The target is the anti-sigma factor antagonist from Aliidiomarina.

Target sequence: MSLTTEYANEGKQFIIHVSGRFDFSRVQEFRKSYDGMKESVRQVVIDFRKTEYIDSSGLGMLLNMRKSLGVDGRSYYLINCTASVRKVLDISRFDKLFVID

Starting minibinder sequence: EKFKEVLKEIEEMLKNATKNGFKEVLKKIKKFLKKIGDSELFKKFEHFKKFVEDLLDNDDDGSEAVYAIMLLFIKELFEKLEERQ

Every structure and outcome here is a computed prediction, and none has been confirmed by experiment.

## F51Y and L72A

The first variant makes two changes to the binder, F51Y and L72A, and scores below the starting design. Originally, F51 lies against the target's V27, G60, M61 and N64, while L72 meets its S56. The variant cannot be placed reliably, so either the added hydroxyl or the trimmed leucine could be responsible. The start remains the working design.

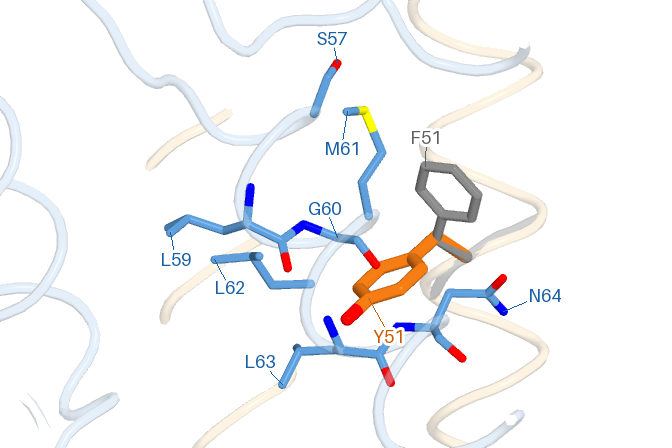
F51Y laid onto the earlier design's pose, with the old side chain gray, the new one orange and target residues, including G60, M61 and N64, blue. Dashes in these pictures mark polar contacts in a single prediction; the discussion ignores those that don't recur across predictions.

## E40L and I69G

Pairing E40L with I69G scores far below the working design. E40 only grazes the target's F24, whereas I69 nestles among its S56, L59, L63 and F94. Glycine removes that hydrophobic bulk and tends to loosen helices, making it the likelier cause, though no dependable complex is predicted.

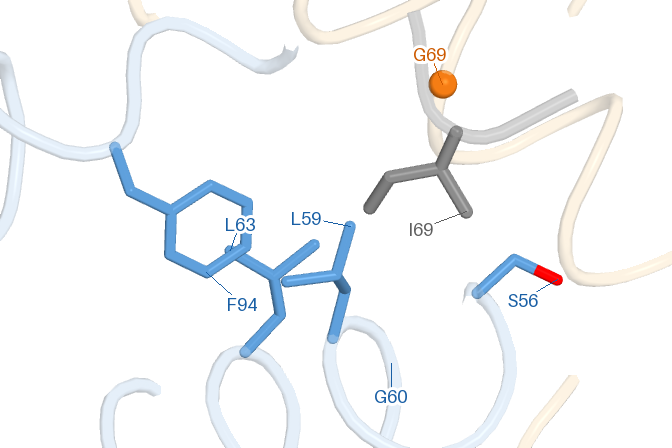
I69G with target residues S56, L59, L63 and F94.

## E76Y

On its own, E76Y scores far below the working design. The glutamate hydrogen bonds to both the side chain and backbone of the target's S56, despite the like charge of neighbouring D55. The variant's position is uncertain, but a bulky tyrosine probably cannot reproduce those bonds.

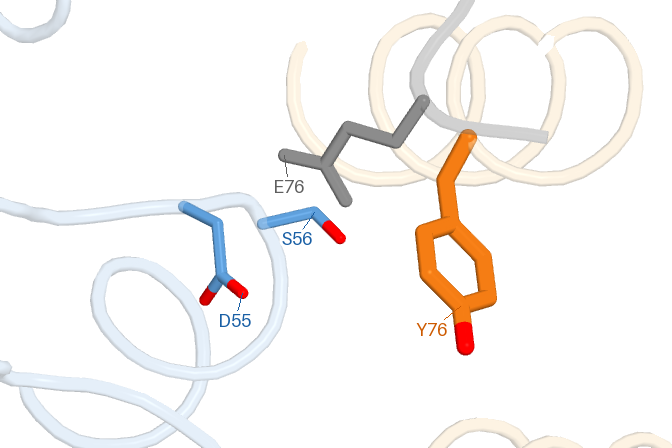
E76Y beside the target's D55 and S56.

## F73L

With F73L, the binder scores far below the working design. F73 rests against the target's S56, and without it the prediction settles on no clear arrangement. Leucine is also hydrophobic, so the ring's size or shape seems to matter.

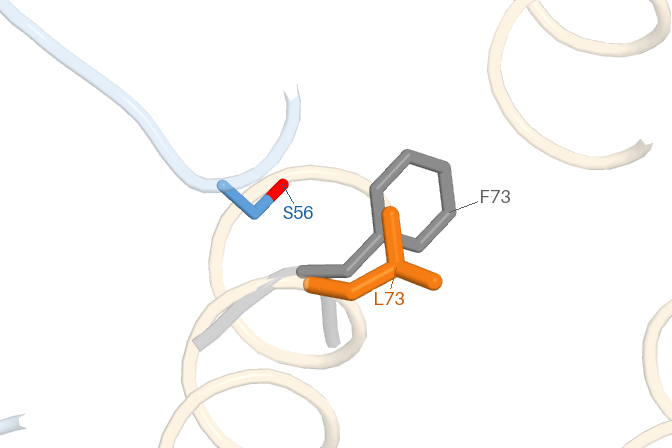
F73L next to target residue S56.

## K44Q and E76Q

The variant carrying K44Q and E76Q scores far below the working design. Neutral glutamine cannot keep K44's salt bridge to the target's D55, and at 76 it alters the group that hydrogen bonds to the target's S56. Either could matter, and there is no trustworthy structure to inspect.

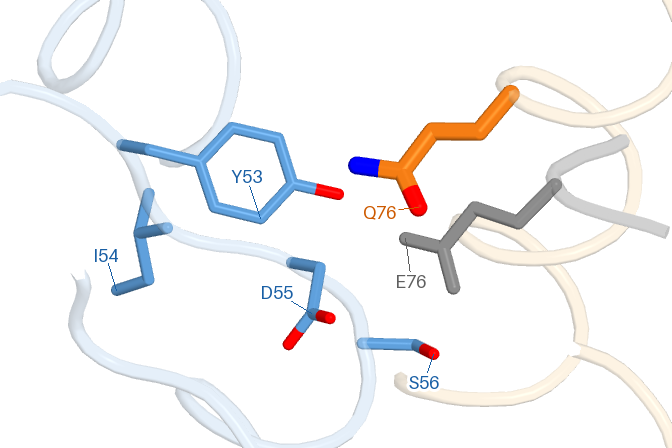
E76Q with the target's Y53, I54, D55 and S56.

## K44R and H47F

Together, K44R and H47F score above the working design, and both are carried forward. R44 keeps lysine's contact with the target's F24 and salt bridge to D55, adding a hydrogen bond to S57. Where H47 met only the target's F24, F47 also reaches V27, S57 and M61. Arginine offers more hydrogen bond donors, and phenylalanine suits this largely nonpolar patch, so both may contribute.

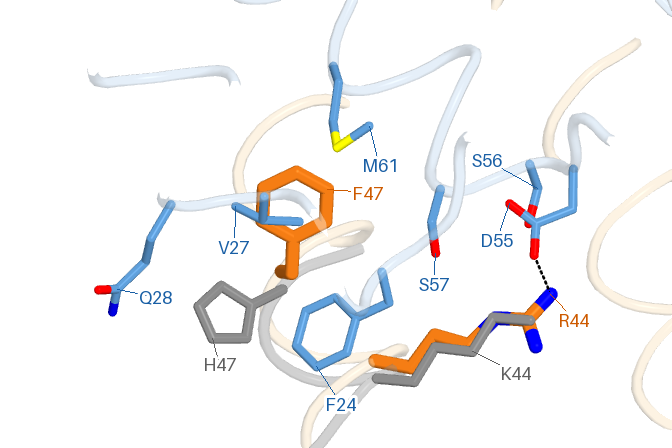
K44R and H47F among target residues F24, V27, D55, S57 and M61.

## D59E and E79K

Adding D59E and E79K gives a variant that scores above the working design and replaces it. Neither original residue has a consistent partner on the target. The longer E59, in a binder loop, just reaches the target's R66, while K79 remains unengaged. Charge attraction may help, but so faint a contact hardly explains the gain.

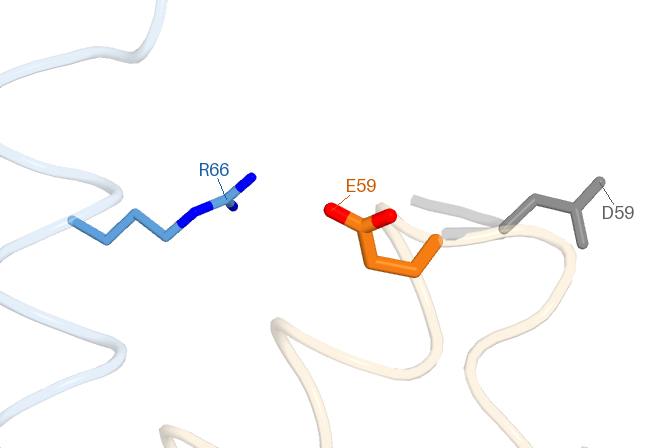
D59E near the target's R66, with the old binder laid onto the new pose.

## D54E

The single change D54E scores far below the working design. D54 forms a salt bridge with the target's K67. Glutamate keeps that bridge and leans against the lysine, and the binder's L55 gains contact with the target's L63. These contacts do not account for the drop.

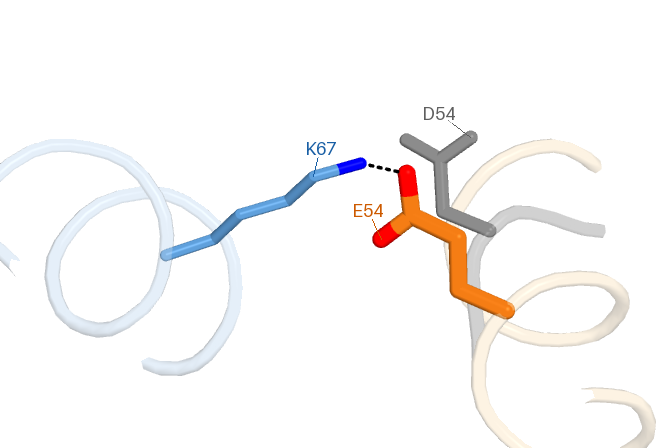
D54E beside target residue K67.

## F51D and F73R

A variant with F51D and F73R scores far below the working design. F51 now covers the target's S56, G60 and L63, while F73 brushes S56. No convincing complex emerges, plausibly because charged groups are costly to bury where aromatic rings sat.

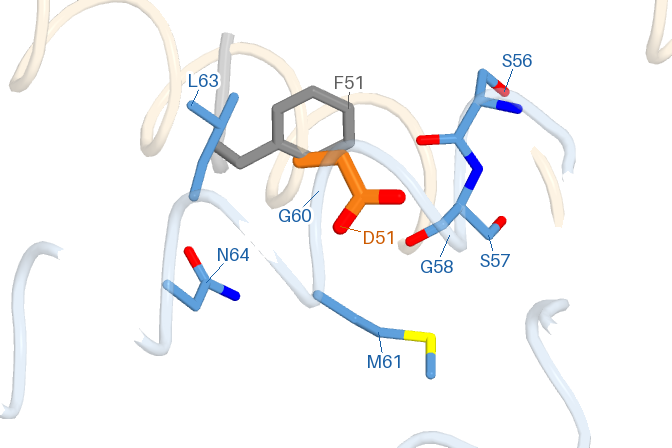
F51D laid onto the earlier design's pose, near the target's S56, G60 and L63.

## F47S and A65K

Combining F47S with A65K scores far below the working design. F47 spans the target's F24, V27, S57, G60 and M61, and A65 skims its S92. The variant's placement is unresolved. Serine may leave the hydrophobic patch bare, lysine may fit poorly, or both.

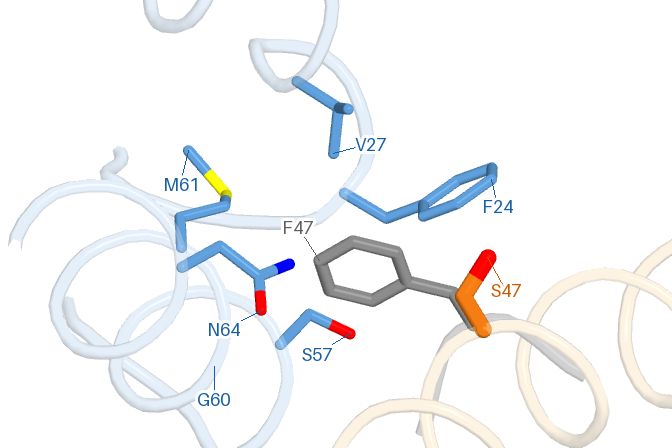
F47S with target residues F24, V27, S57, G60 and M61.

## L55H and F73E

Next come L55H and F73E, which score far below the working design. Both positions previously made only glancing contact. H55 now meets the target's L63 and K67 and hydrogen bonds to N64, while E73 bonds to its S56. However, the binder's F47 loses the target's G60 and M61, and D54 loses its bridge to the target's K67. The new polar contacts apparently cannot repay those losses.

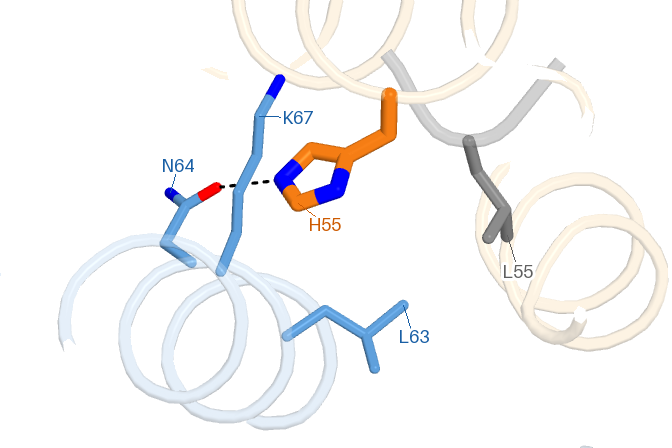
L55H among the target's L63, N64 and K67.

## R44S

By itself, R44S scores far below the working design. Serine still touches the target's F24, but the salt bridge to D55 disappears, and the binder's E76 sits less snugly against the target's S56. This isolated change suggests that position 44 needs a long, positively charged side chain.

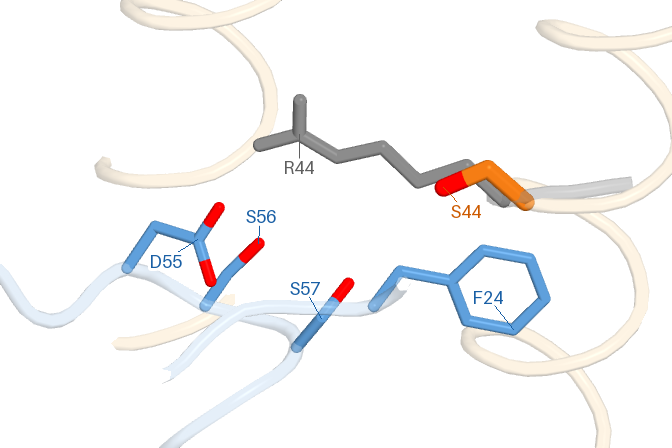
R44S with target residues F24, D55, S56 and S57.

## R44P and F48Y

With R44P and F48Y, the variant scores far below the working design. F48 rested on the target's S56, and Y48 adds hydrogen bonds to S56 and S57. Proline, though, gives up the bridge to the target's D55 and most of the F24 contact, and may distort the binder's third helix. Given R44S, losing arginine could be explanation enough.

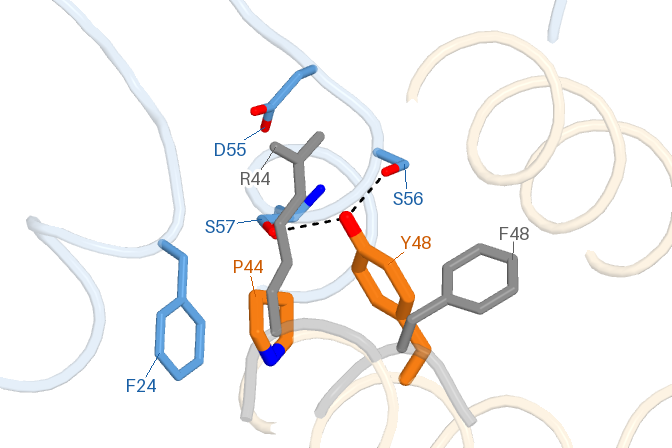
R44P and F48Y near the target's F24, D55, S56 and S57.

## L72F

The L72F variant scores far below the working design. Leucine sits against the target's S56, and the replacement yields no reliable docked structure. A larger, stiffer ring may crowd a spot where several binder side chains already converge.

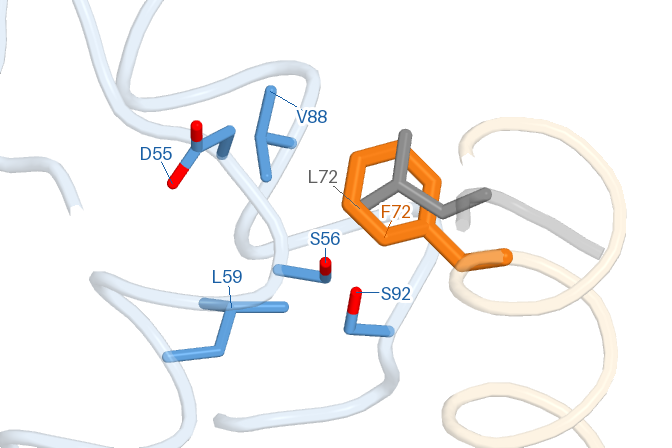
L72F with target residues S56, L59, V88 and S92.

## A65I

A65I scores above the working design and is kept. Alanine scarcely reached the target's S92, but isoleucine settles against F94 and L97. The binder's L55, D61 and A68 also gain contact with the target's L63, K96 and S92, respectively. The larger nonpolar side chain appears to fill hydrophobic space that alanine left open.

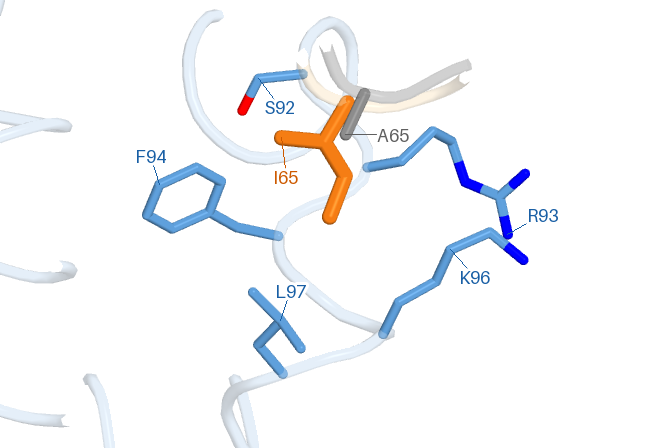
A65I beside the target's S92, F94, K96 and L97.

## K27E and A68G

The pair K27E and A68G scores above the working design, and both changes join it. Position 27, in the binder's second helix, has no regular target contact before or after. A68 pressed on the target's S92, whereas G68 only brushes I91 and S92. The binder's L72 trades the target's S56 for I91, and I69 leaves the target's L59. Removing a methyl group may let the fourth helix resettle, though the charge reversal could also contribute.

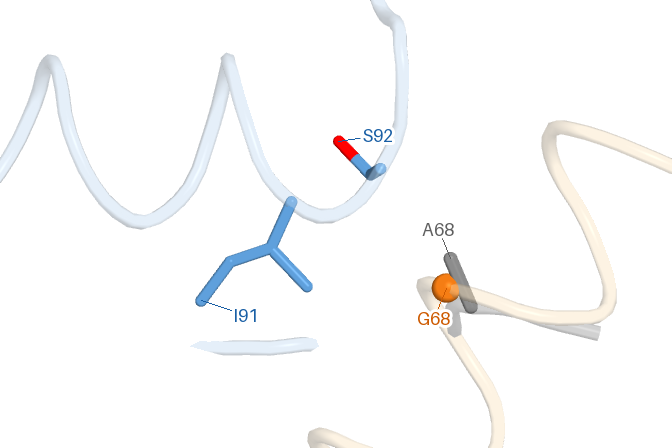
A68G next to target residues I91 and S92.

## E76N

With E76N, the binder scores below the working design. The shorter, neutral asparagine hydrogen bonds to the target's Y53 instead of S56, and the binder's R44 loses its bridge to the target's D55. As with tyrosine and glutamine here, the result suggests that glutamate's combination of reach and charge suits S56.

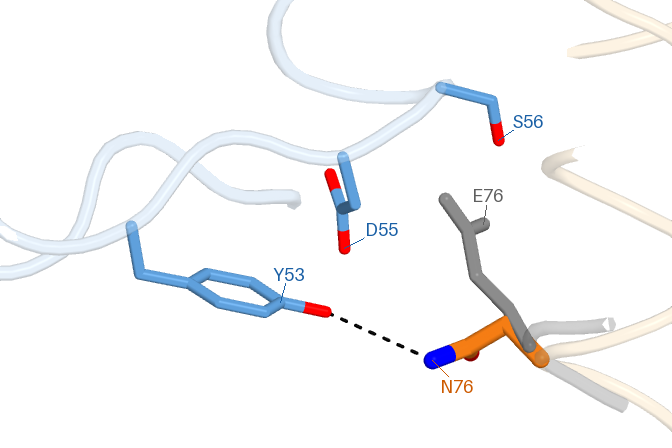
E76N with the target's Y53, D55 and S56.

## E40Y and L71K

E40Y with L71K scores about level with the working design, and neither is retained. Neither original residue holds a lasting target contact. Y40 now lies on the target's F24, and K71 grazes its I91, but this extra contact brings no clear net benefit.

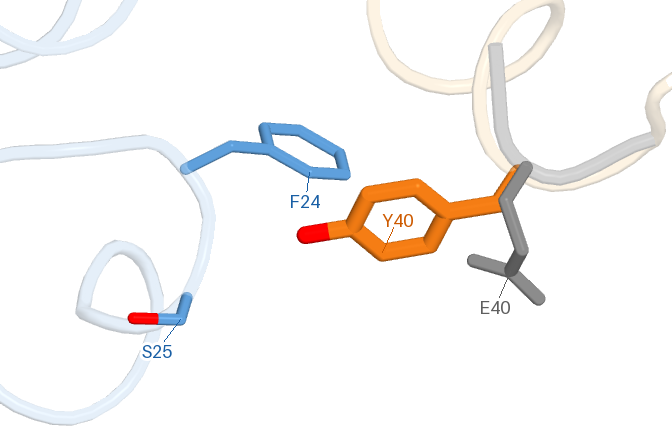
E40Y beside target residues F24 and S25.

## Y67I and F78I

The variant with Y67I and F78I scores below the working design. Neither position consistently touches the target before or after, so the contacts offer no explanation. The aromatic rings may help support the binder's own fold.

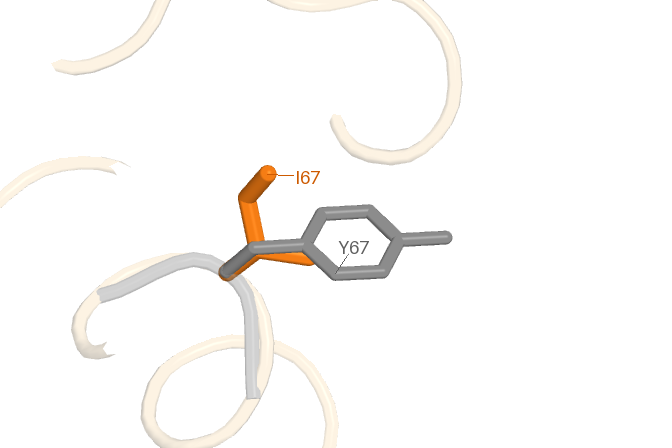
Y67I, with no target residue close enough to be drawn.

## What the predictions favor

The best design carries K27E, K44R, H47F, D59E, A65I, A68G and E79K. It scores far above the start, and its interface is confidently predicted.

Final sequence: EKFKEVLKEIEEMLKNATKNGFKEVLEKIKKFLKKIGDSELFKRFEFFKKFVEDLLDNEDDGSEIVYGIMLLFIKELFKKLEERQ

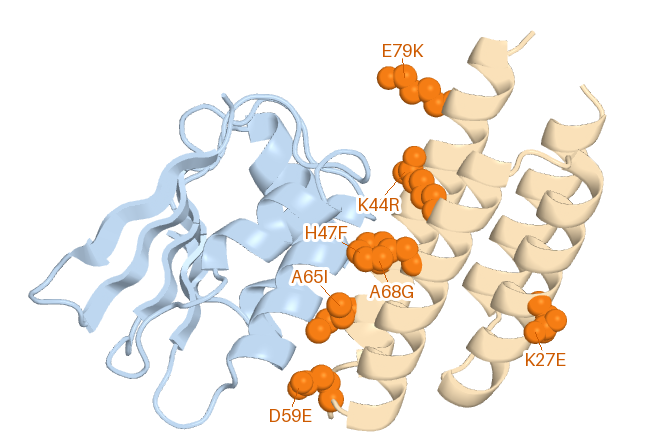
The whole final complex, with the target pale blue, the binder pale orange and side chains that differ from the start as orange spheres.

The predictions favor a hydrophobic centre supplied by two binder helices. On the third, aromatic F47 covers the target's F24, V27 and M61, while F51 and L55 meet its L63. On the fourth, aliphatic I65 reaches the target's F94 and L97, and L72 meets its I91, with tiny G68 nearby.

The target's D55, S56 and S57 appear to need precise partners: a long positive side chain at binder position 44, glutamate at 76, and the rings of F48 and F73 against S56. Acidic binder residues complete the modelled interface, with D54 bridging to the target's K67, E59 to its R66, and E64 to its R93 and K96.

The predictions disfavor removing the charge at binder positions 44 or 76, and even the modest swaps D54E, L72F and F73L. Paired changes also caution against polar replacements at 47, 51, 55 and 73, or glycine at 69. They favor extending nonpolar contact while preserving the existing salt bridges and the hydrogen bonds to the target's S56.